Researcher: Which surface of the target does the binder cover? The target is a DUF192 domain-containing protein from Myxococcota, and the binder is a 92-residue minibinder.

Target: MASEAPPSAPPVAPGTCPKDPGGEGKLAHVRVGFPDARGTPSVDAELVTTSTQIERGLMYRMTMAEDAGMLFRLSERKEHTFWMHNTCLSLDMLFVEDDGLIVGVVERAAPLTDTIRSVGCPSKWVLEVNAGWARRHGVEPGQRLTIPSEARR

Starting binder: NSEEEELRKFLEEQQRQQAEQMLEAIIASKKGKKYEFPVEDEFQLDILKKIFSEEAKKRGLTLDFKVEYDPDYDELLVIVKLSDESLEKIRR

Predicted starting complex, target first:
């Protein structure tokens, strides 16, 4: 009956960021505001909207400016799952309803881990920022962020 | 060699790639954005400063470092930006 299953891939020391295979085009930037957060910060986010762009996400990036991020516009409102496949940054993931309500935060997702992350609530957007950014600015579920109109086109 | 030496080699390689990407992004954008790098202790901090300074120097640039304690994670947070002089240089 029982077969020996390998443990879920032990996190190899994240020593080798995979080489970028190329092919990413230029992405639009939008500014996402946090009117309920400490200091009312904003994020300069690259906007991804196509399945190819969403699938790649922040893969292969080794740095990101303190106020930078990536805004994922998802096609369906449902419980979405994200992972850190080929992703060399450590990130916070903010799961957001279409009206800007933050429904969940995954803090400090470890680089190069294929663990599936979700927050158990439907969402239409995900915003990824540098790890620790959400806590440092007092960003919590139940707050609203501002999705600018250009991100909706 | 020792586990410490193996860790040092790993950190140097990772941080060199980080510095290269950061500097290329700053040079391309010509913006004086700040970048944040958490490190666990003074050992990692010293390596980061050395490697980042080396990569900047290869490009004729200098960096400013600010180190803050992050109580939320009990870590040091290294804030890196291009010096004002270097930023002016790349904007010409």
């Amino acid at each position: 009956m029982a077969s020996e299953a390998p443990p879920s891939a032990p996190p190899v020391a994240p020593g080798t960021c995979p080489k970028d295979p190329g092919g990413e085009g230029k992405l639009a930037h939008v500014r996402v505001g946090f009117p309920d957060a400490r200091g009312t910060p904003s994020v300069d986010a690259e906007l991804v909207t196509t399945s190819t762009q969403i699938e790649r996400g922040l893969m292969y990036r080794m740095t990101m400016a303190e106020d930078a991020g990536m805004l994922f516009r998802l096609s369906e409102r449902k419980e979405h799952t994200f992972w850190m496949h080929n992703t060399c940054l450590s990130l916070d993931m903010l799961f957001v309803e279409d009206d800007g309500l933050i429904v969940g935060v995954v803090e400090r997702a470890a680089p190069l881990t294929d663990t599936i992350r979700s927050v158990g609530c439907p969402s239409k957007w995900v915003l990824e920022v540098n790890a620790g950014w959400a806590r440092r600015h007092g960003v919590e579920p139940g707050q609203r962020l501002t999705i600018p109109s250009e991100a909706r086109r | 060699n020792s586990e410490e030496e193996e860790l040092r080699k790993f950190l140097e390689e990772q941080q060199r790639q980080q510095a290269e990407q950061m500097l290329e992004a700053i040079i391309a954008s010509k913006k004086g954005k700040k970048y944040e790098f958490p490190v666990e202790d003074e050992f990692q901090l010293d390596i980061l400063k050395k490697i980042f300074s080396e990569e900047a120097k290869k490009r004729g640039l200098t960096l400013d470092f600010k180190v803050e304690y992050d109580p939320d994670y009990d870590e040091l947070l290294v804030i890196v930006k291009l010096s004002d002089e270097s930023l002016e240089k790349i904007r010409r």

Modeller: Mostly loops. The binder's first helix and first strand lie along the target's M62 to D67 stretch, while binder residues 72 to 77 meet the target's E107, R108, G132, R135 and R136. All structures and binding effects here are computed estimates that experiments would have to confirm. Each design is compared with the baseline, the best so far.

Researcher: Could K34D, in the loop before the binder's first strand, boost binding?

Modeller: No, predicted binding stays level. The lysine rests against the target's E66, with a hydrogen bond between their backbones. Aspartate holds no lasting contact, though the binder's P38 now meets the target's P10. The baseline stands.

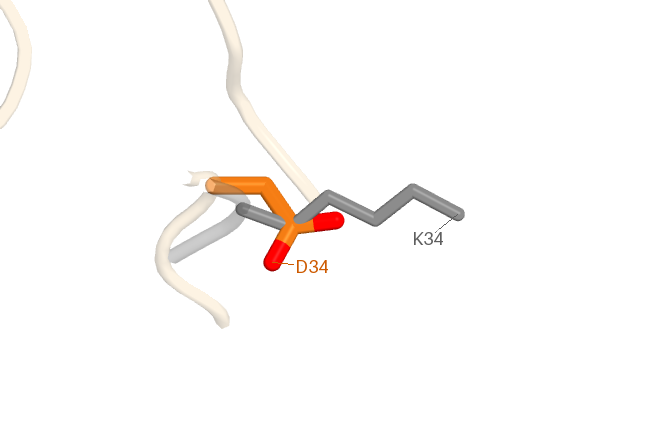
K34D, with the old binder overlaid on the new pose and no target residue near enough to draw; close-ups show old side chains gray, new ones orange and target residues blue. Dashes in these pictures mark polar contacts in a single prediction; only those that persist from model to model count as bonds in the text.

Researcher: Would Q14Y, in the first helix, be worth keeping?

Modeller: Yes, predicted binding improves. Glutamine only grazes the target's M62, whereas tyrosine settles against it and the binder repositions. An aromatic ring offers methionine a broad nonpolar face, which may explain the gain. This becomes the baseline.

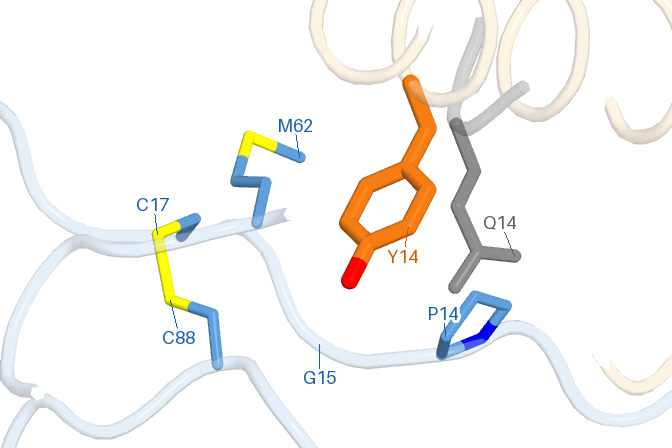
Q14Y with the target's P14, G15, C17, M62 and C88.

Researcher: Does E36L, in the first strand, lose or gain affinity?

Modeller: It gains predicted affinity. The glutamate forms a salt bridge with the target's R136 but also sits close to the target's negatively charged E66. Leucine gives up the bridge and still leans on E66, so relief from repulsion probably outweighs the loss. The baseline takes E36L.

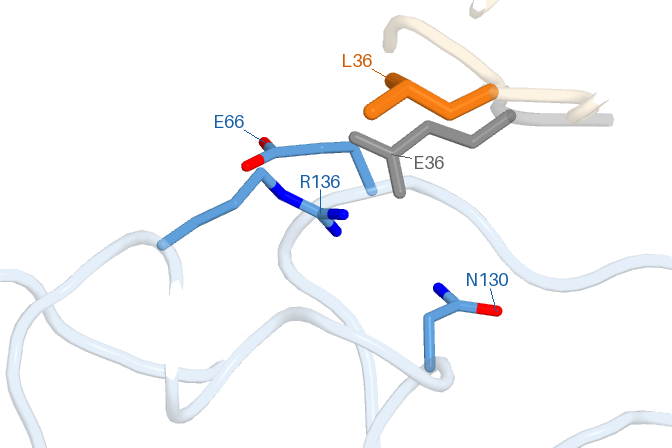
E36L with the target's E66, N130 and R136.

Researcher: Does K34L leave affinity intact?

Modeller: Yes, in the prediction it does. Leucine keeps the hydrogen bond to the target's E66, which uses only backbone atoms. The binder's F10 also reaches the target's P14, without evident benefit. Lysine stays.

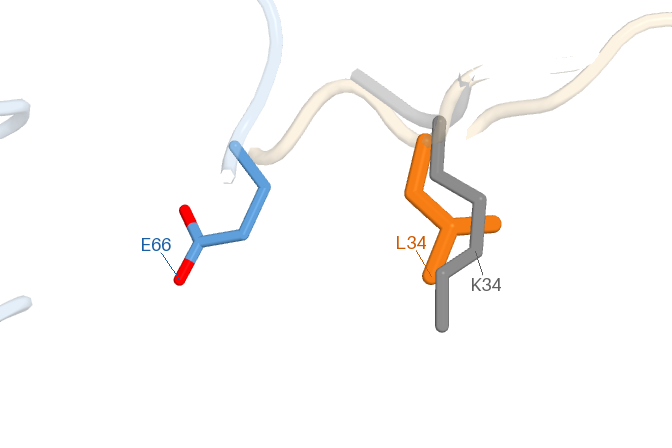
K34L beside the target's E66.

Researcher: Up, down or flat after E40F, in the loop following the first strand?

Modeller: Flat, as modelled. Glutamate has no lasting partner, and phenylalanine merely brushes the target's P11, probably burying too little surface to matter. The baseline is unchanged.

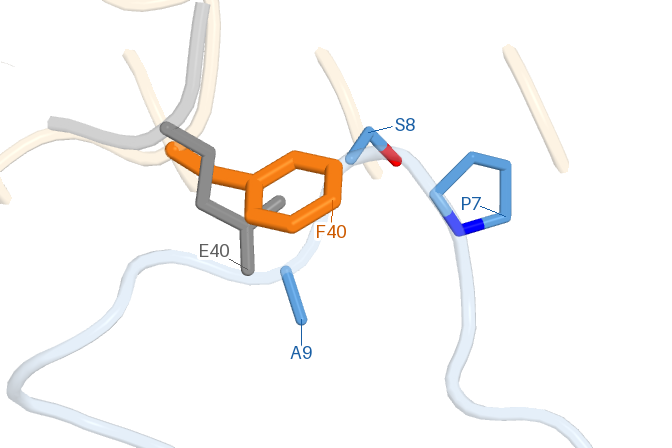
E40F with the target's P7, S8 and A9.

Researcher: Could Q21K, in the first helix, strengthen binding?

Modeller: No, predicted binding falls sharply. Glutamine lies against the target's M62 and hydrogen-bonds to its backbone. Lysine keeps the touch but loses the bond, and the binder's Q18 comes away from M62. A neutral amide seems to suit this backbone much better than a longer, charged side chain. Glutamine stays.

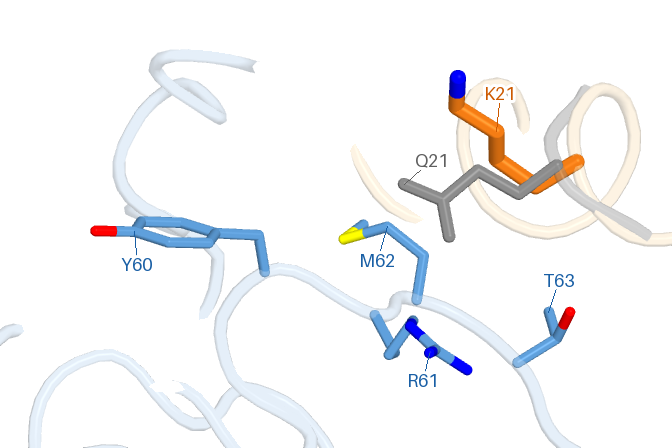
Q21K with the target's Y60, R61, M62 and T63.

Researcher: If G32P were adopted, in the loop before the first strand, would it be worth keeping?

Modeller: Yes, computed binding improves. Neither residue has a lasting target contact, although the binder's F10 now meets the target's G15. Proline restricts the backbone where glycine leaves it flexible, so it may steady the loop, but the contacts alone don't establish the cause. G32P joins the baseline.

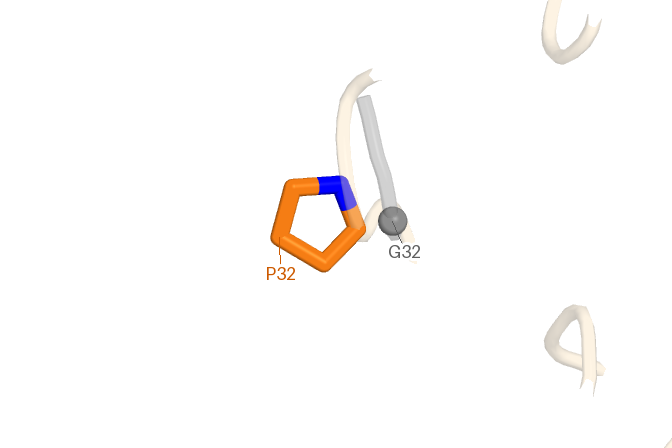
G32P, with no target residue near enough to draw.

Researcher: Is affinity lost or gained with P38E, in the first strand?

Modeller: Lost, the prediction says. Proline has no persistent partner here, and glutamate makes a salt bridge with the target's R108. However, the binder's Y73 leaves the target's G132 and R135, and the binder's Q18 loses its hydrogen bond to the target's M62 backbone. The new bridge may come at the cost of the overall fit. Proline stays.

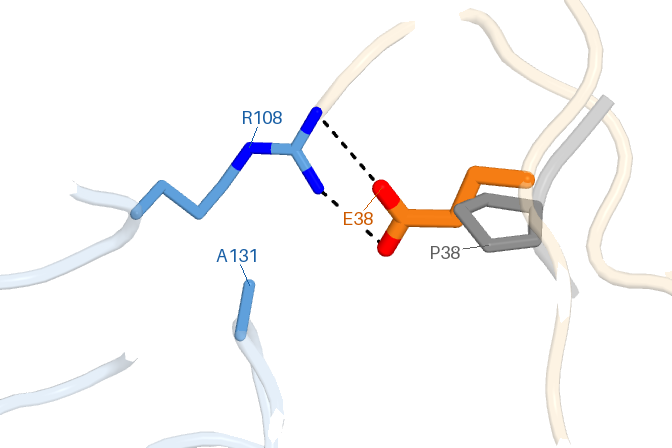
P38E with the target's R108 and A131.

Researcher: Does affinity survive Q18M, in the first helix?

Modeller: Yes, predicted affinity is intact. Methionine covers the target's M62 and T63 as glutamine does, but without the hydrogen bond to the M62 backbone. That bond looks dispensable, or extra nonpolar contact offsets it. The baseline keeps glutamine.

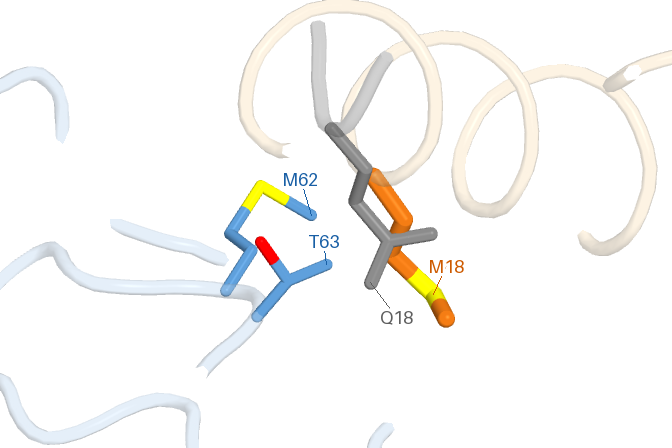
Q18M with the target's M62 and T63.

Researcher: Binding after E75D, in the third strand: up, down or flat?

Modeller: Down, by a large predicted margin. Both acids form a salt bridge with the target's R108, but with aspartate the binder's Q18 loses its hold on the target's T63 and the M62 backbone. Aspartate is one carbon shorter, so maintaining the bridge may pull the binder out of position. Glutamate stays.

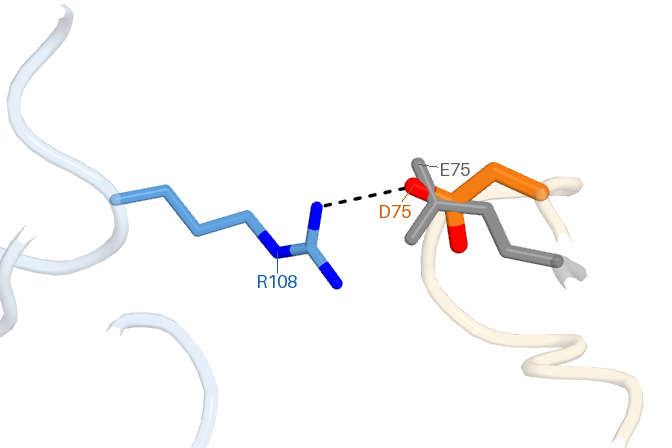
E75D beside the target's R108.

Researcher: Could Y73H, in the loop before the third strand, boost binding?

Modeller: No, predicted binding is much worse. Tyrosine hydrogen-bonds to the target's E107 and nestles against its R108, G132 and R135. With histidine, the binder cannot be placed reliably, so its contacts are unknown. The smaller, more polar ring may cover this patch poorly. Tyrosine stays.

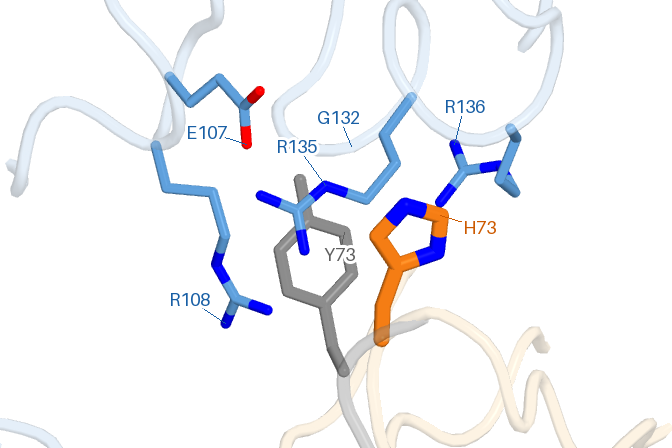
Y73H overlaid on the earlier design's pose, with the target's E107, R108, G132, R135 and R136.

Researcher: Would D70E, in the second strand, be worth adopting?

Modeller: No, computed binding declines. In the baseline, aspartate forms a salt bridge with the target's R136, which glutamate only skims. The binder's Y73 also loses the target's R135, and its Q18 loses the bond to the target's M62 backbone. The extra length probably misplaces the charge. Aspartate stays.

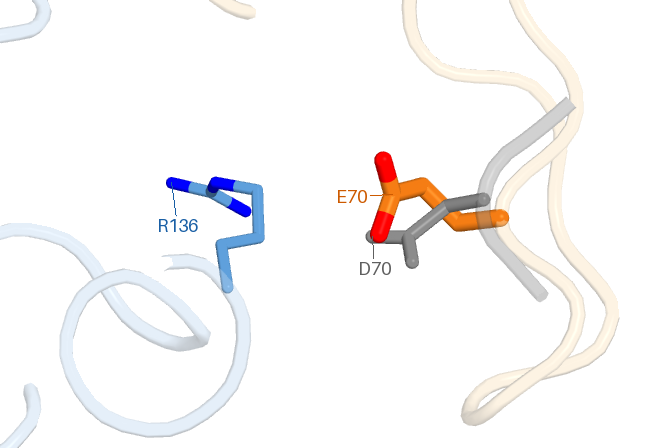
D70E beside the target's R136.

Researcher: Does K34R lose or gain affinity?

Modeller: Neither, as predicted. Arginine keeps the backbone bond to the target's E66, lies against that residue and adds a salt bridge, while the binder's F10 loses the target's G15. With aspartate and leucine also level, this side chain seems to matter little. Lysine remains.

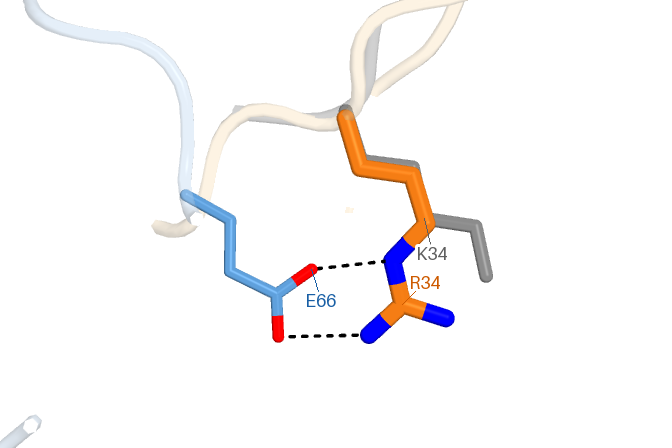
K34R beside the target's E66.

Researcher: Does L77I, in the third strand, leave affinity intact?

Modeller: No, predicted affinity drops steeply. Leucine makes only glancing contact with the target's R136, yet isoleucine leaves the complex without a dependable arrangement. So light a contact doesn't explain that; leucine's shape may support the binder's own structure. It stays.

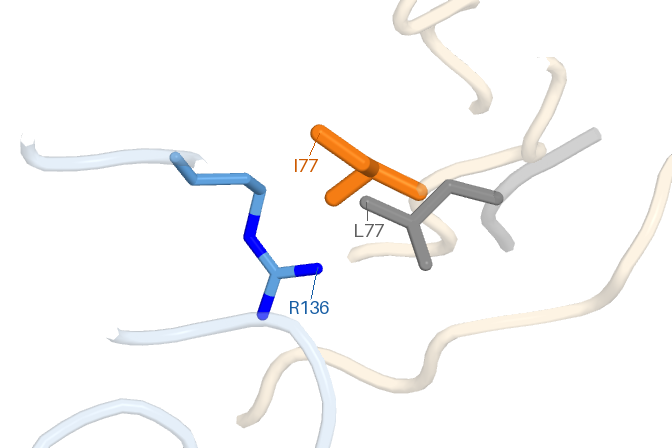
L77I overlaid on the earlier design's pose, with the target's R136.

Researcher: Up, down or flat with Y73W?

Modeller: Flat, in the model. Tryptophan lacks tyrosine's hydrogen bond to the target's E107 but still covers its R108, G132 and R135. Taken with histidine, this suggests that a large aromatic face matters more than the bond. The baseline keeps tyrosine.

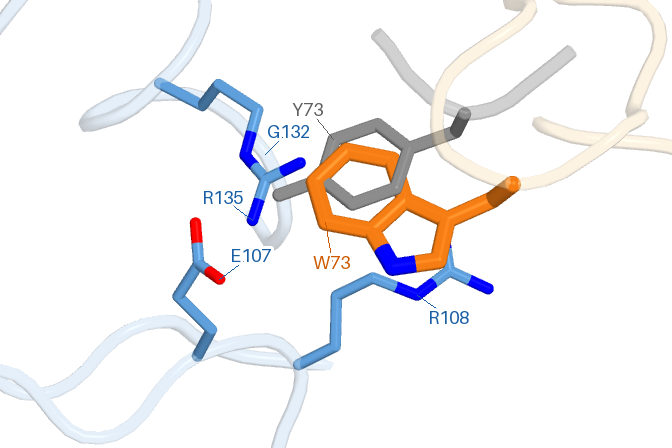
Y73W with the target's E107, R108, G132 and R135.

Researcher: Could L77A improve binding?

Modeller: No, predicted binding is far weaker. In place of leucine's light touch on the target's R136, no trustworthy binding arrangement emerges. Alanine removes bulk and isoleucine redistributes it, so both may disturb a close fit around this strand. Leucine stays.

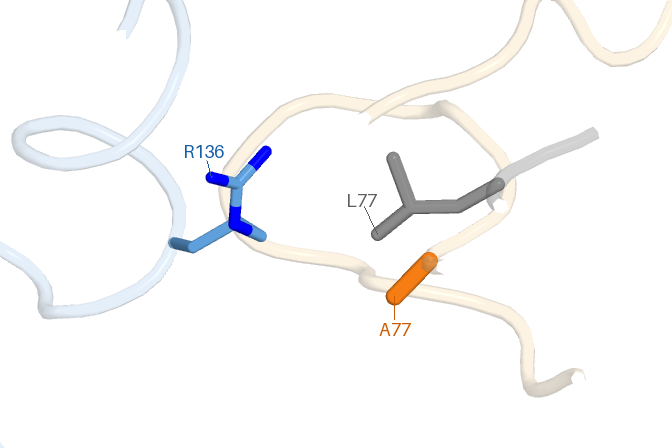
L77A overlaid on the earlier design's pose, with the target's R136.

Researcher: Which design is best overall?

Modeller: The one carrying Q14Y, G32P and E36L. Its predicted binding is far better than the starting binder's, and its interface is modelled with confidence.

Final binder: NSEEEELRKFLEEYQRQQAEQMLEAIIASKKPKKYLFPVEDEFQLDILKKIFSEEAKKRGLTLDFKVEYDPDYDELLVIVKLSDESLEKIRR

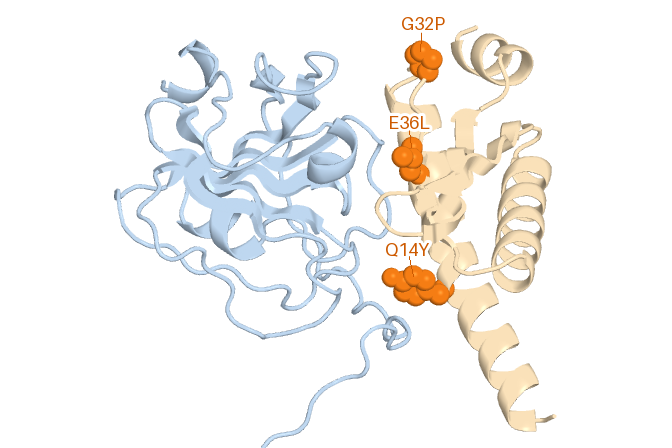
The whole final complex, with the target pale blue, the binder pale orange and side chains that differ from the start as orange spheres.

Researcher: What does this target want from a binder?

Modeller: The predictions favor a helix fitted closely around the target's M62. That means an aromatic residue at binder position 14, where tyrosine also reaches the target's P14 and C88 backbone, and glutamine at 21, bonded to the target's Y60 and M62 backbones. Position 18 accepts glutamine or methionine.

Along the target's T63 to E66, they favor nonpolar leucine over an acid at binder position 36, with proline at 32 in the preceding loop. The binder's Y35 and F37 lie on this stretch too, and its K33 pairs with the target's D44 and D67, but no replacement tests those.

At the target's arginines, they favor a large aromatic at binder position 73 and acids of particular lengths: aspartate at 70 for R136, glutamate at 75 for R108. Keep leucine at 77 and proline at 38, and expect little from the replacements at 34 and 40. Avoid lysine at 21, histidine at 73, swapping those acids, and adding a salt bridge at the expense of existing contacts.